# Designing a minibinder against UDP-glucose 4-epimerase

The target is bacterial UDP-glucose 4-epimerase, which interconverts UDP-glucose and UDP-galactose. Its binding site comprises a helix, an exposed strand edge and neighboring loops. A 70-residue minibinder covers this site with its first helix, its strands and their connecting loops.

Target sequence: MGRRESLAVFGNDYPTEDGTGVRDYIHVMDLADGHVVAMEKLADKSGVHIYNLGAGVGSSVLDVVNAFSKACGKPINYHFAPRRDGDLPAYWADASKADRELNWRVTRTLDEMAQDILALAVTPSAGIPRLRTLL

Starting binder: MTLRELIVRALLSGKTILRFRDKKSGAVLSFIVIRPPSEYGIPSSSKLIFVNPEPVDFDPDNIEDITDEQ

The predicted pose of the binder on its target:
Amino acid sequence: MGRRESLAVFGNDYPTEDGTGVRDYIHVMDLADGHVVAMEKLADKSGVHIYNLGAGVGSSVLDVVNAFSKACGKPINYHFAPRRDGDLPAYWADASKADRELNWRVTRTLDEMAQDILALAVTPSAGIPRLRTLL
Amino acid sequence: MTLRELIVRALLSGKTILRFRDKKSGAVLSFIVIRPPSEYGIPSSSKLIFVNPEPVDFDPDNIEDITDEQ
């Protein structure tokens, strides 16, 4: 297994605020809660039920890098790589239906997401990573 | 197990089609999670498609993951 030198950031000349791609990054526990709420509220209703589940805001790759740097207390090594085929400059969900119909919205920040991901990465090798720290 | 635990595991592993059984009633539910590719091990927003052909009452704290059952 090879050692990684730095994080690849694909694209830095997009028409976004900092030139890097923008996505609707979301804490896995918020995303999971949205799925649970939807199924609980819709189990008694027949039909096809479709929801976008997201934070409803965009964060750039550099915003994510900064969140990880803050969480670990030191700069994250990264480098720019060429854009990948098919990558959009920006995308975020319109989650207003879930907010309105399910009373669901994110409660966790990008900083909390980075903190919790790093906690999972340093979990000892004994057994499967625990989900308790995310609950 | 709980539905929340099942969904968290699925989101972290990238599964798209999921099935679970309510242990009390035996009811089976399926759902589809469609999400754009993500980087850096981080989930992004998803589209939930939940098809419910007939109403069911289930306990989200008492389910069984049957995604891989025949």

Structures and binding changes alike are computational predictions, not laboratory measurements. Each step adds two mutations to the best design so far, so neither can be judged in isolation. Mutations always refer to the binder.

## The target helix and the binder's central loop

In step 1, L12Y/F58W is predicted to be neutral. Tyrosine rests on target V28 as leucine did, while tryptophan keeps target A43 but loses M39 and E40. The larger side chains find no new partners, and the starting design stays.

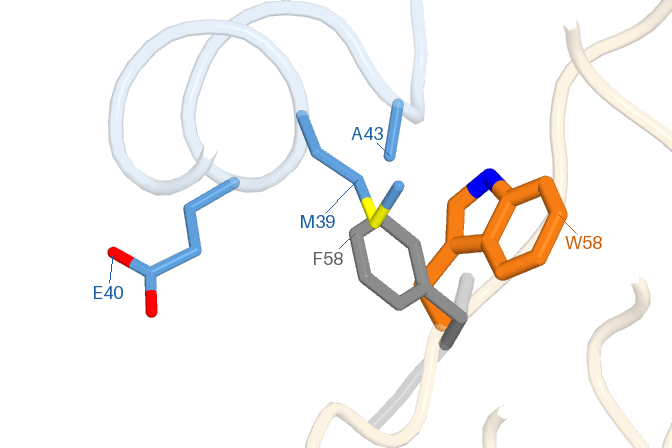
F58W beside target M39, E40 and A43, with the old side chain gray, the new one orange and target residues blue. The close-ups each come from a single predicted structure, whose polar contacts are dashed; some don't hold up in repeat predictions, and the text doesn't count them.

Step 2, F20V/F50Y, ranks worse and is discarded. In the binder's first strand, valine loses a faint contact with target M39. In the third, tyrosine keeps the backbone hydrogen bond to target H49 but trades target A43 for M39. Its hydroxyl gains no hydrogen bond, which may be costly in these largely nonpolar surroundings.

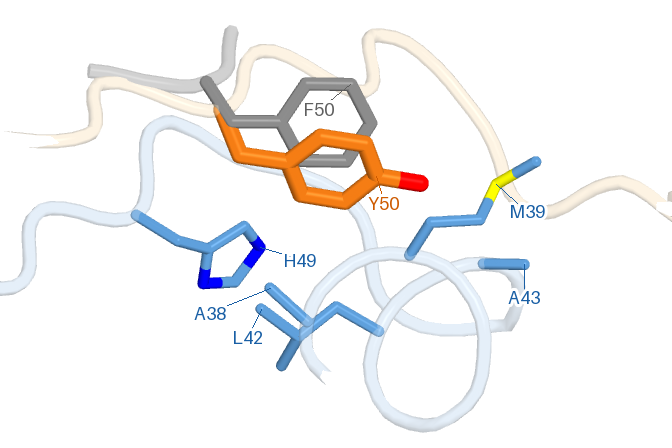
F50Y with target A38, M39, L42, A43 and H49.

L29I/Y40F, in step 3, is predicted to improve binding. Isoleucine in the second strand reaches target M39, which leucine did not steadily touch. In the central loop, phenylalanine gives up a hydrogen bond to the backbone of target A8 but adds target V64 to L7 and V61. Hydrophobic packing may matter more here than that bond. Both mutations are carried forward.

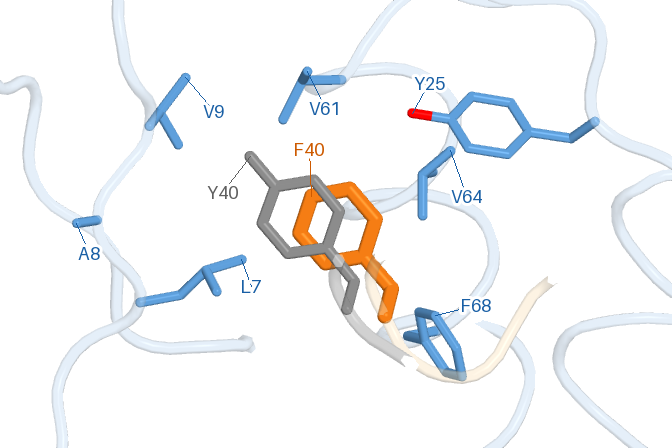
Y40F among target L7, A8, V61 and V64.

Step 4, I7Y/V51S, is predicted to be strongly deleterious and is dropped. Tyrosine meets the same target residues as isoleucine, A32, H35 and V36, but binder L11, I29 and F31 lose contacts with that helix, suggesting that the ring crowds the interface. Serine also loosens the third strand's packing against target V48.

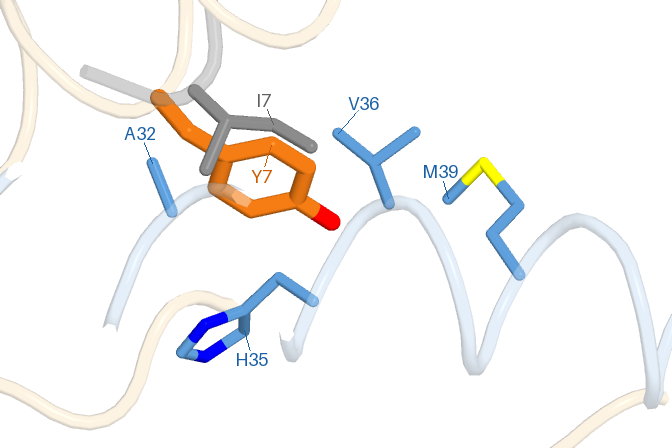
I7Y against target A32, H35, V36 and M39.

With E54D/F58A, step 5 is predicted to bind worse and is not kept. Binder E54 only grazed the target, whereas F58 covered target M39, E40 and A43. Alanine scarcely reaches A43. Since tryptophan was tolerated with fewer contacts, bulk at this loop position may matter more than any particular partner.

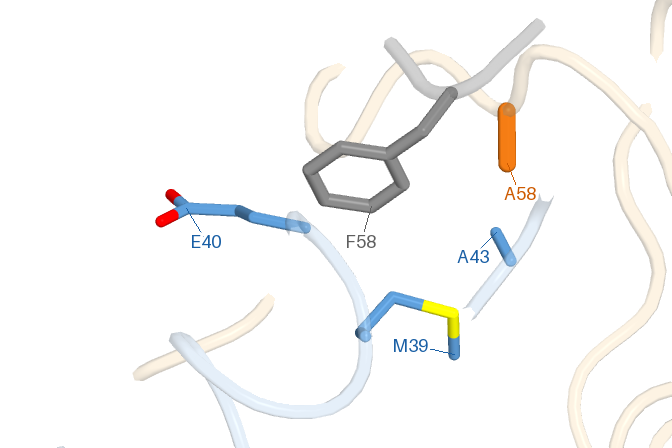
F58A near target M39, E40 and A43.

## The strand edge and flanking side chains

R4K/K47E makes no appreciable difference to the ranking in step 6, so the step 3 design remains. Lysine preserves the binder helix's salt bridge to target D33, though it lies near the like-charged target R108. Glutamate leans on target I50 just as lysine did, suggesting that this contact depends little on charge.

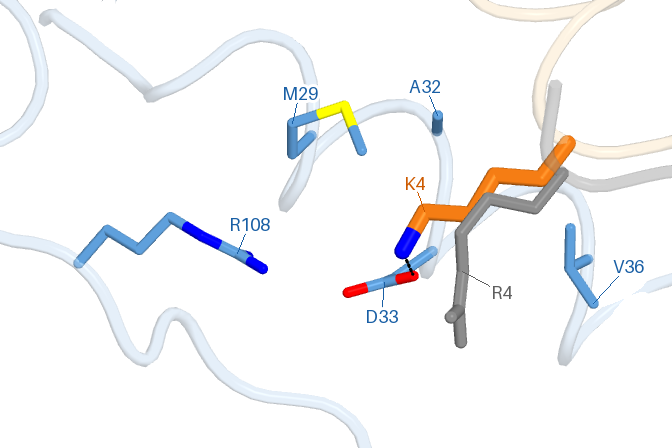
R4K with target M29, D33, V36 and R108.

Step 7, F50I/V51I, is predicted to impair binding and is set aside. Backbone pairing with target H49 survives, but isoleucine at 50 loses target M39, L42 and A43, probably because it lacks the ring's reach. At 51, the extra carbon comes with less contact with target V48.

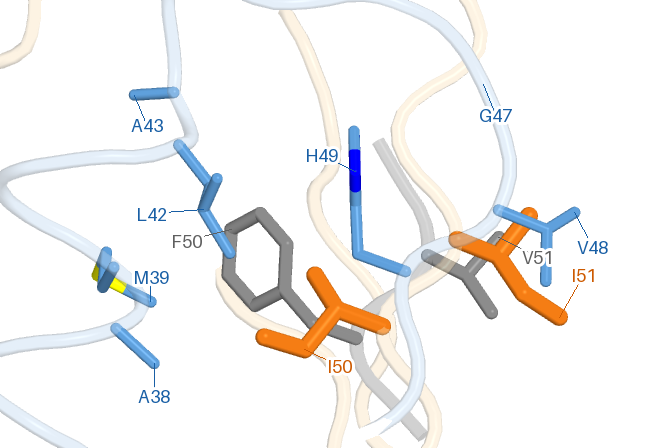
F50I/V51I beside target A38, M39, L42, A43, V48 and H49.

F20L/F40I ranks worse in step 8 and is also dropped. Leucine only brushes target M39, where phenylalanine had settled, and isoleucine keeps target L7 and V64 but loses V61. Both side chains remain hydrophobic, so size and shape are the likely issue.

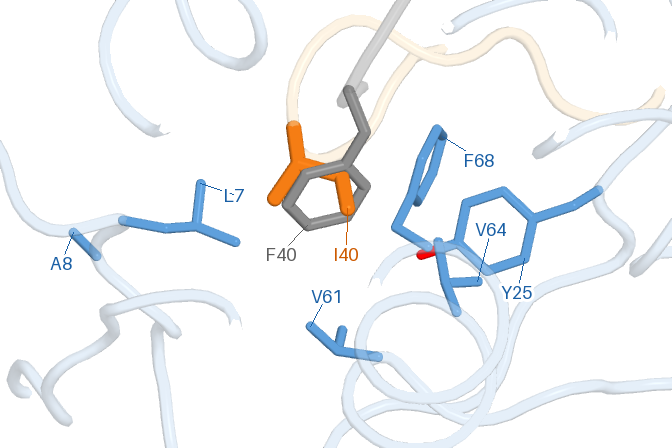
F40I among target L7, V61 and V64.

In step 9, V8A/S46A is predicted to be beneficial and becomes the best design so far. Alanine in the binder helix turns packing on target M29 into light contact with V28, M29 and A32. Position 46 retains its backbone hydrogen bond to target L53. The contacts do not explain the gain, although shedding a hydroxyl beside a leucine could help.

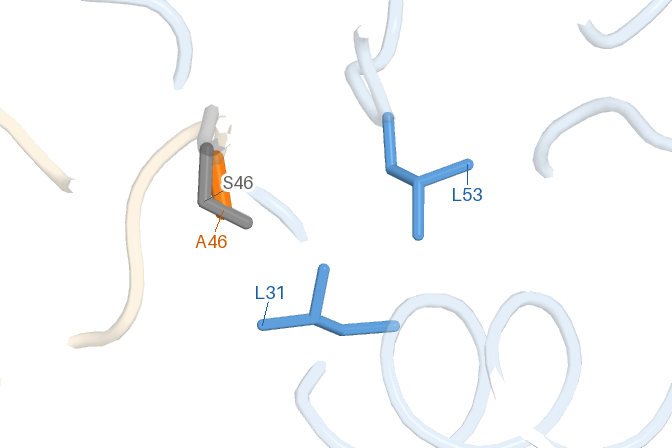
S46A next to target L31 and L53.

Step 10, F31Y/K47N, is predicted to bind worse and is not retained. Tyrosine keeps its packing on target H35 and M39 and adds a hydrogen bond to the H35 backbone. Asparagine exchanges packing on target I50 for a hydrogen bond to target N52. Such bonds may not repay the cost of taking polar groups out of water.

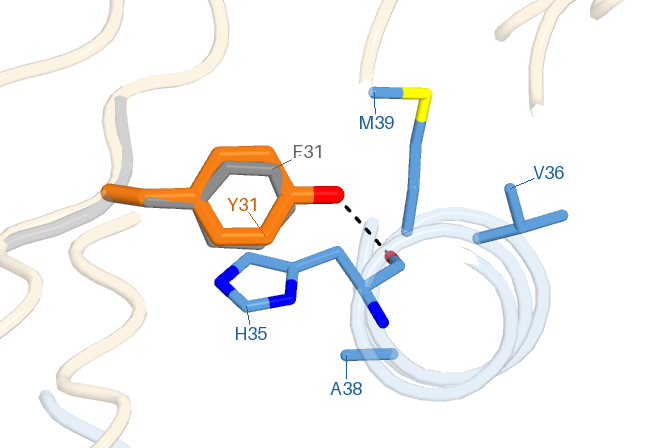
F31Y against target H35, V36, A38 and M39.

P36S/L48F, step 11, is predicted to be deleterious and is discarded. Serine loses proline's contact with target Y91 and may make the loop more flexible. Phenylalanine keeps leucine's partners and adds target M39, but binder I29 loses M39 and binder F50 loses target A43. The ring may be displacing its neighbors.

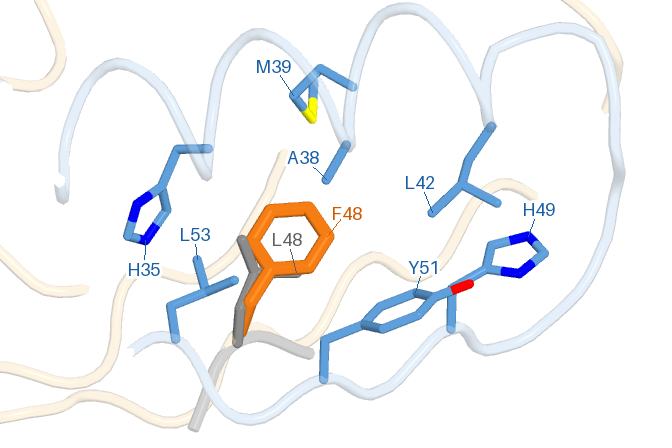
L48F among target H35, A38, M39, Y51 and L53.

## The binder's loops and helix

The ranking is essentially unchanged by E5Q/V56M in step 12, and the step 9 design stays. Binder E5 had only a glancing contact with target M29, which glutamine loses. Methionine packs on target A43 as valine did and keeps the backbone hydrogen bond, which needs no particular side chain.

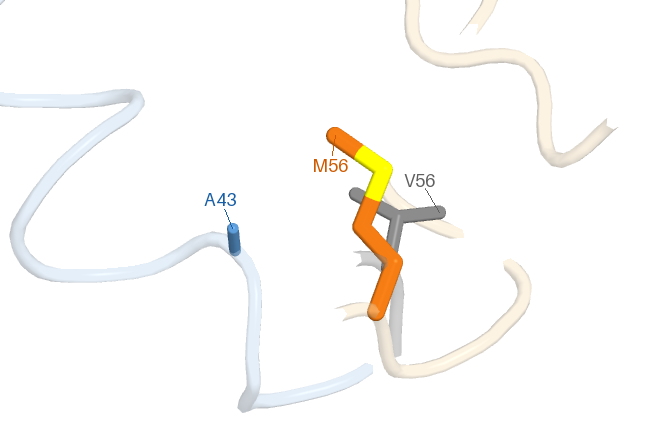
V56M beside target A43.

Step 13, E39N/E54R, is likewise predicted to be neutral and is not adopted. Asparagine replaces a salt bridge to target R84 with hydrogen bonds to target Y25 and R84, and removes a negative charge near target D87. These effects may offset each other. Arginine at 54 remains as peripheral as glutamate was.

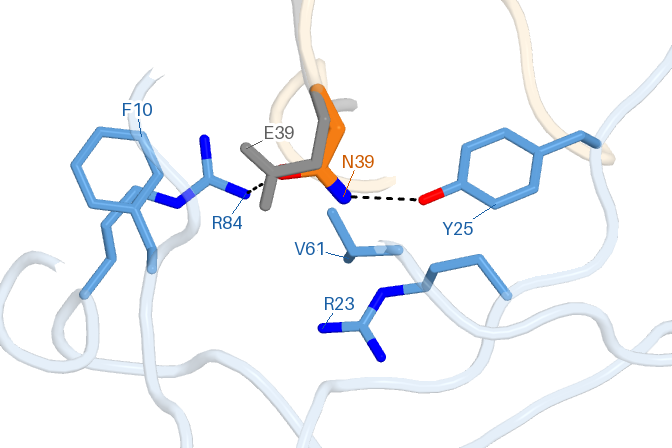
E39N near target Y25, V61 and R84.

I42L/A46V ranks better in step 14, and both mutations are carried forward. Leucine stays against target Y25, F68 and M113, though it loses I117. Valine keeps the backbone pairing and adds packing on target L31 and L53, plausibly filling hydrophobic space that serine and alanine left open. Binder R9 also gains contact with target I128.

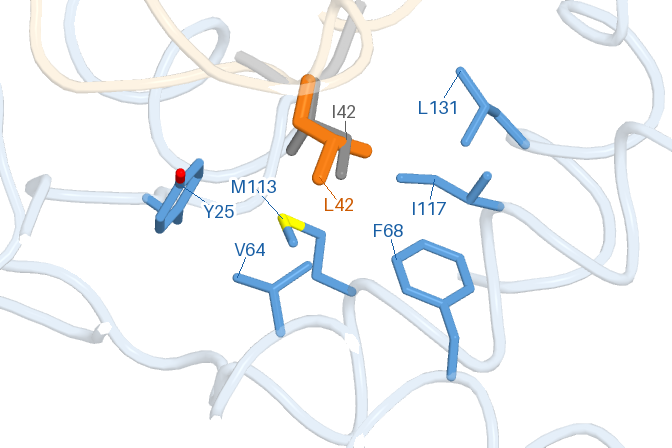
I42L among target Y25, F68, M113 and I117.

In step 15, R4Q/P43Y is predicted to impair binding and is dropped. Glutamine reduces the salt bridge with target D33 to a hydrogen bond. Tyrosine keeps the backbone bond to target I26 and adds packing on target V28 and L31, but nearby binder P36 and E39 lose contacts. Either the lost charge or a loop altered by removing proline could be responsible.

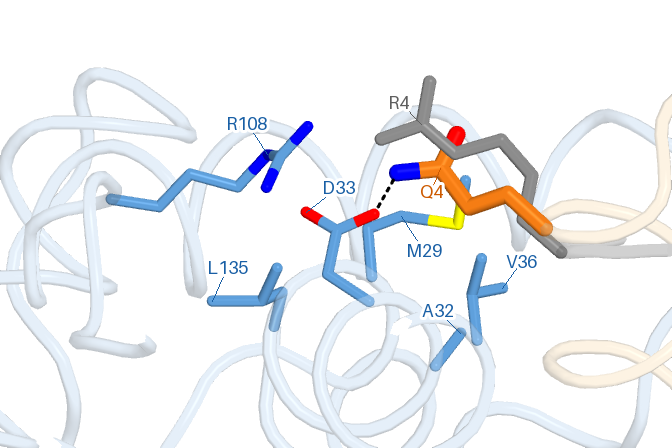
R4Q with target M29, D33 and R108.

Step 16, A8R/P55Y, ranks far worse and is discarded. Arginine presses on target V28 and M29, while binder I7 and R9 lose contacts. A long, charged side chain probably fits poorly where alanine sat among nonpolar residues. Tyrosine contacts target D44 as proline did, but sacrifices proline's restraint on the loop.

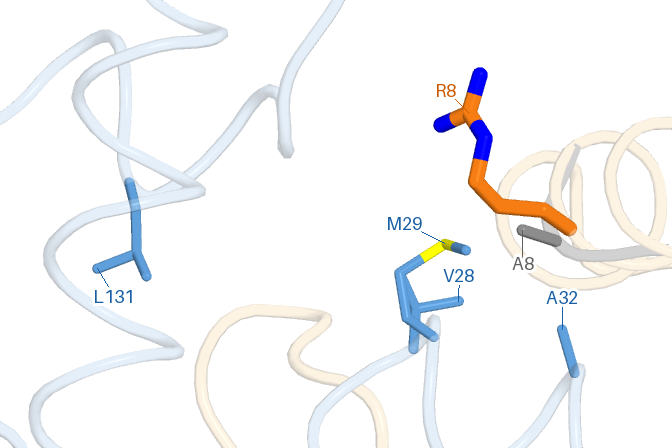
A8R facing target V28, M29, A32 and L131.

F20G/S45V, step 17, is predicted to bind much worse and is not kept. Glycine loses target M39 and may destabilize the binder's first strand. Valine retains the backbone bond to target D24 and adds target G54 and A93, yet binder I7, L11 and F31 all lose contacts with the target helix, suggesting a wider shift.

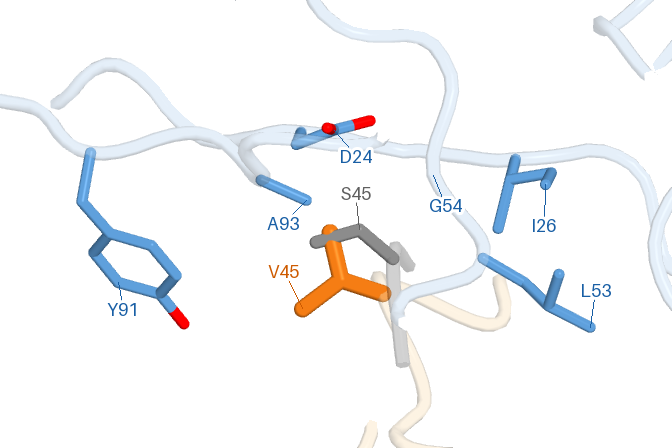
S45V beside target D24, G54 and A93.

## What the target asks of a binder

The best design overall comes from step 14. It carries V8A/L29I/Y40F/I42L/S46V and is predicted to bind far better than the start.

Final binder: MTLRELIARALLSGKTILRFRDKKSGAVISFIVIRPPSEFGLPSSVKLIFVNPEPVDFDPDNIEDITDEQ

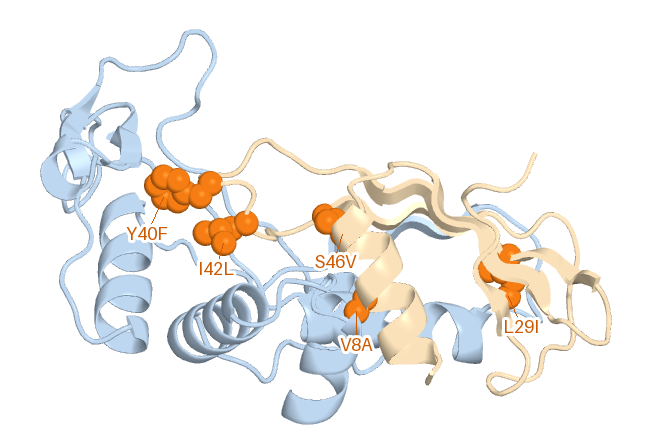
The final complex, with the target pale blue, the binder pale orange and side chains that differ from the start as orange spheres.

The predictions favor a binder that pairs its backbone with the target's H49–L53 strand and surrounds that pairing with well-fitted hydrophobic side chains. Along the binder's third strand, these are valine at 46, leucine at 48 and phenylalanine at 50. In its central loop, phenylalanine at 40 suits target L7, V61 and V64, while leucine at 42 suits target Y25, F68 and M113.

Against the target helix, the favored binder has aliphatic residues at 3, 7, 11 and 29, a small residue at 8, aromatic rings at 20, 31 and 58, and a positive charge at 4 facing target D33. Binder positions 5, 12, 39 and 56 appear more tolerant.

With the caution that every mutation was assessed in a pair, the predictions argue against shrinking the phenylalanines, adding hydroxyls at 31 or 50, adding bulk at 7, 8, 45 or 48, and replacing the loop prolines. They favor new contacts that leave the neighboring packing largely intact.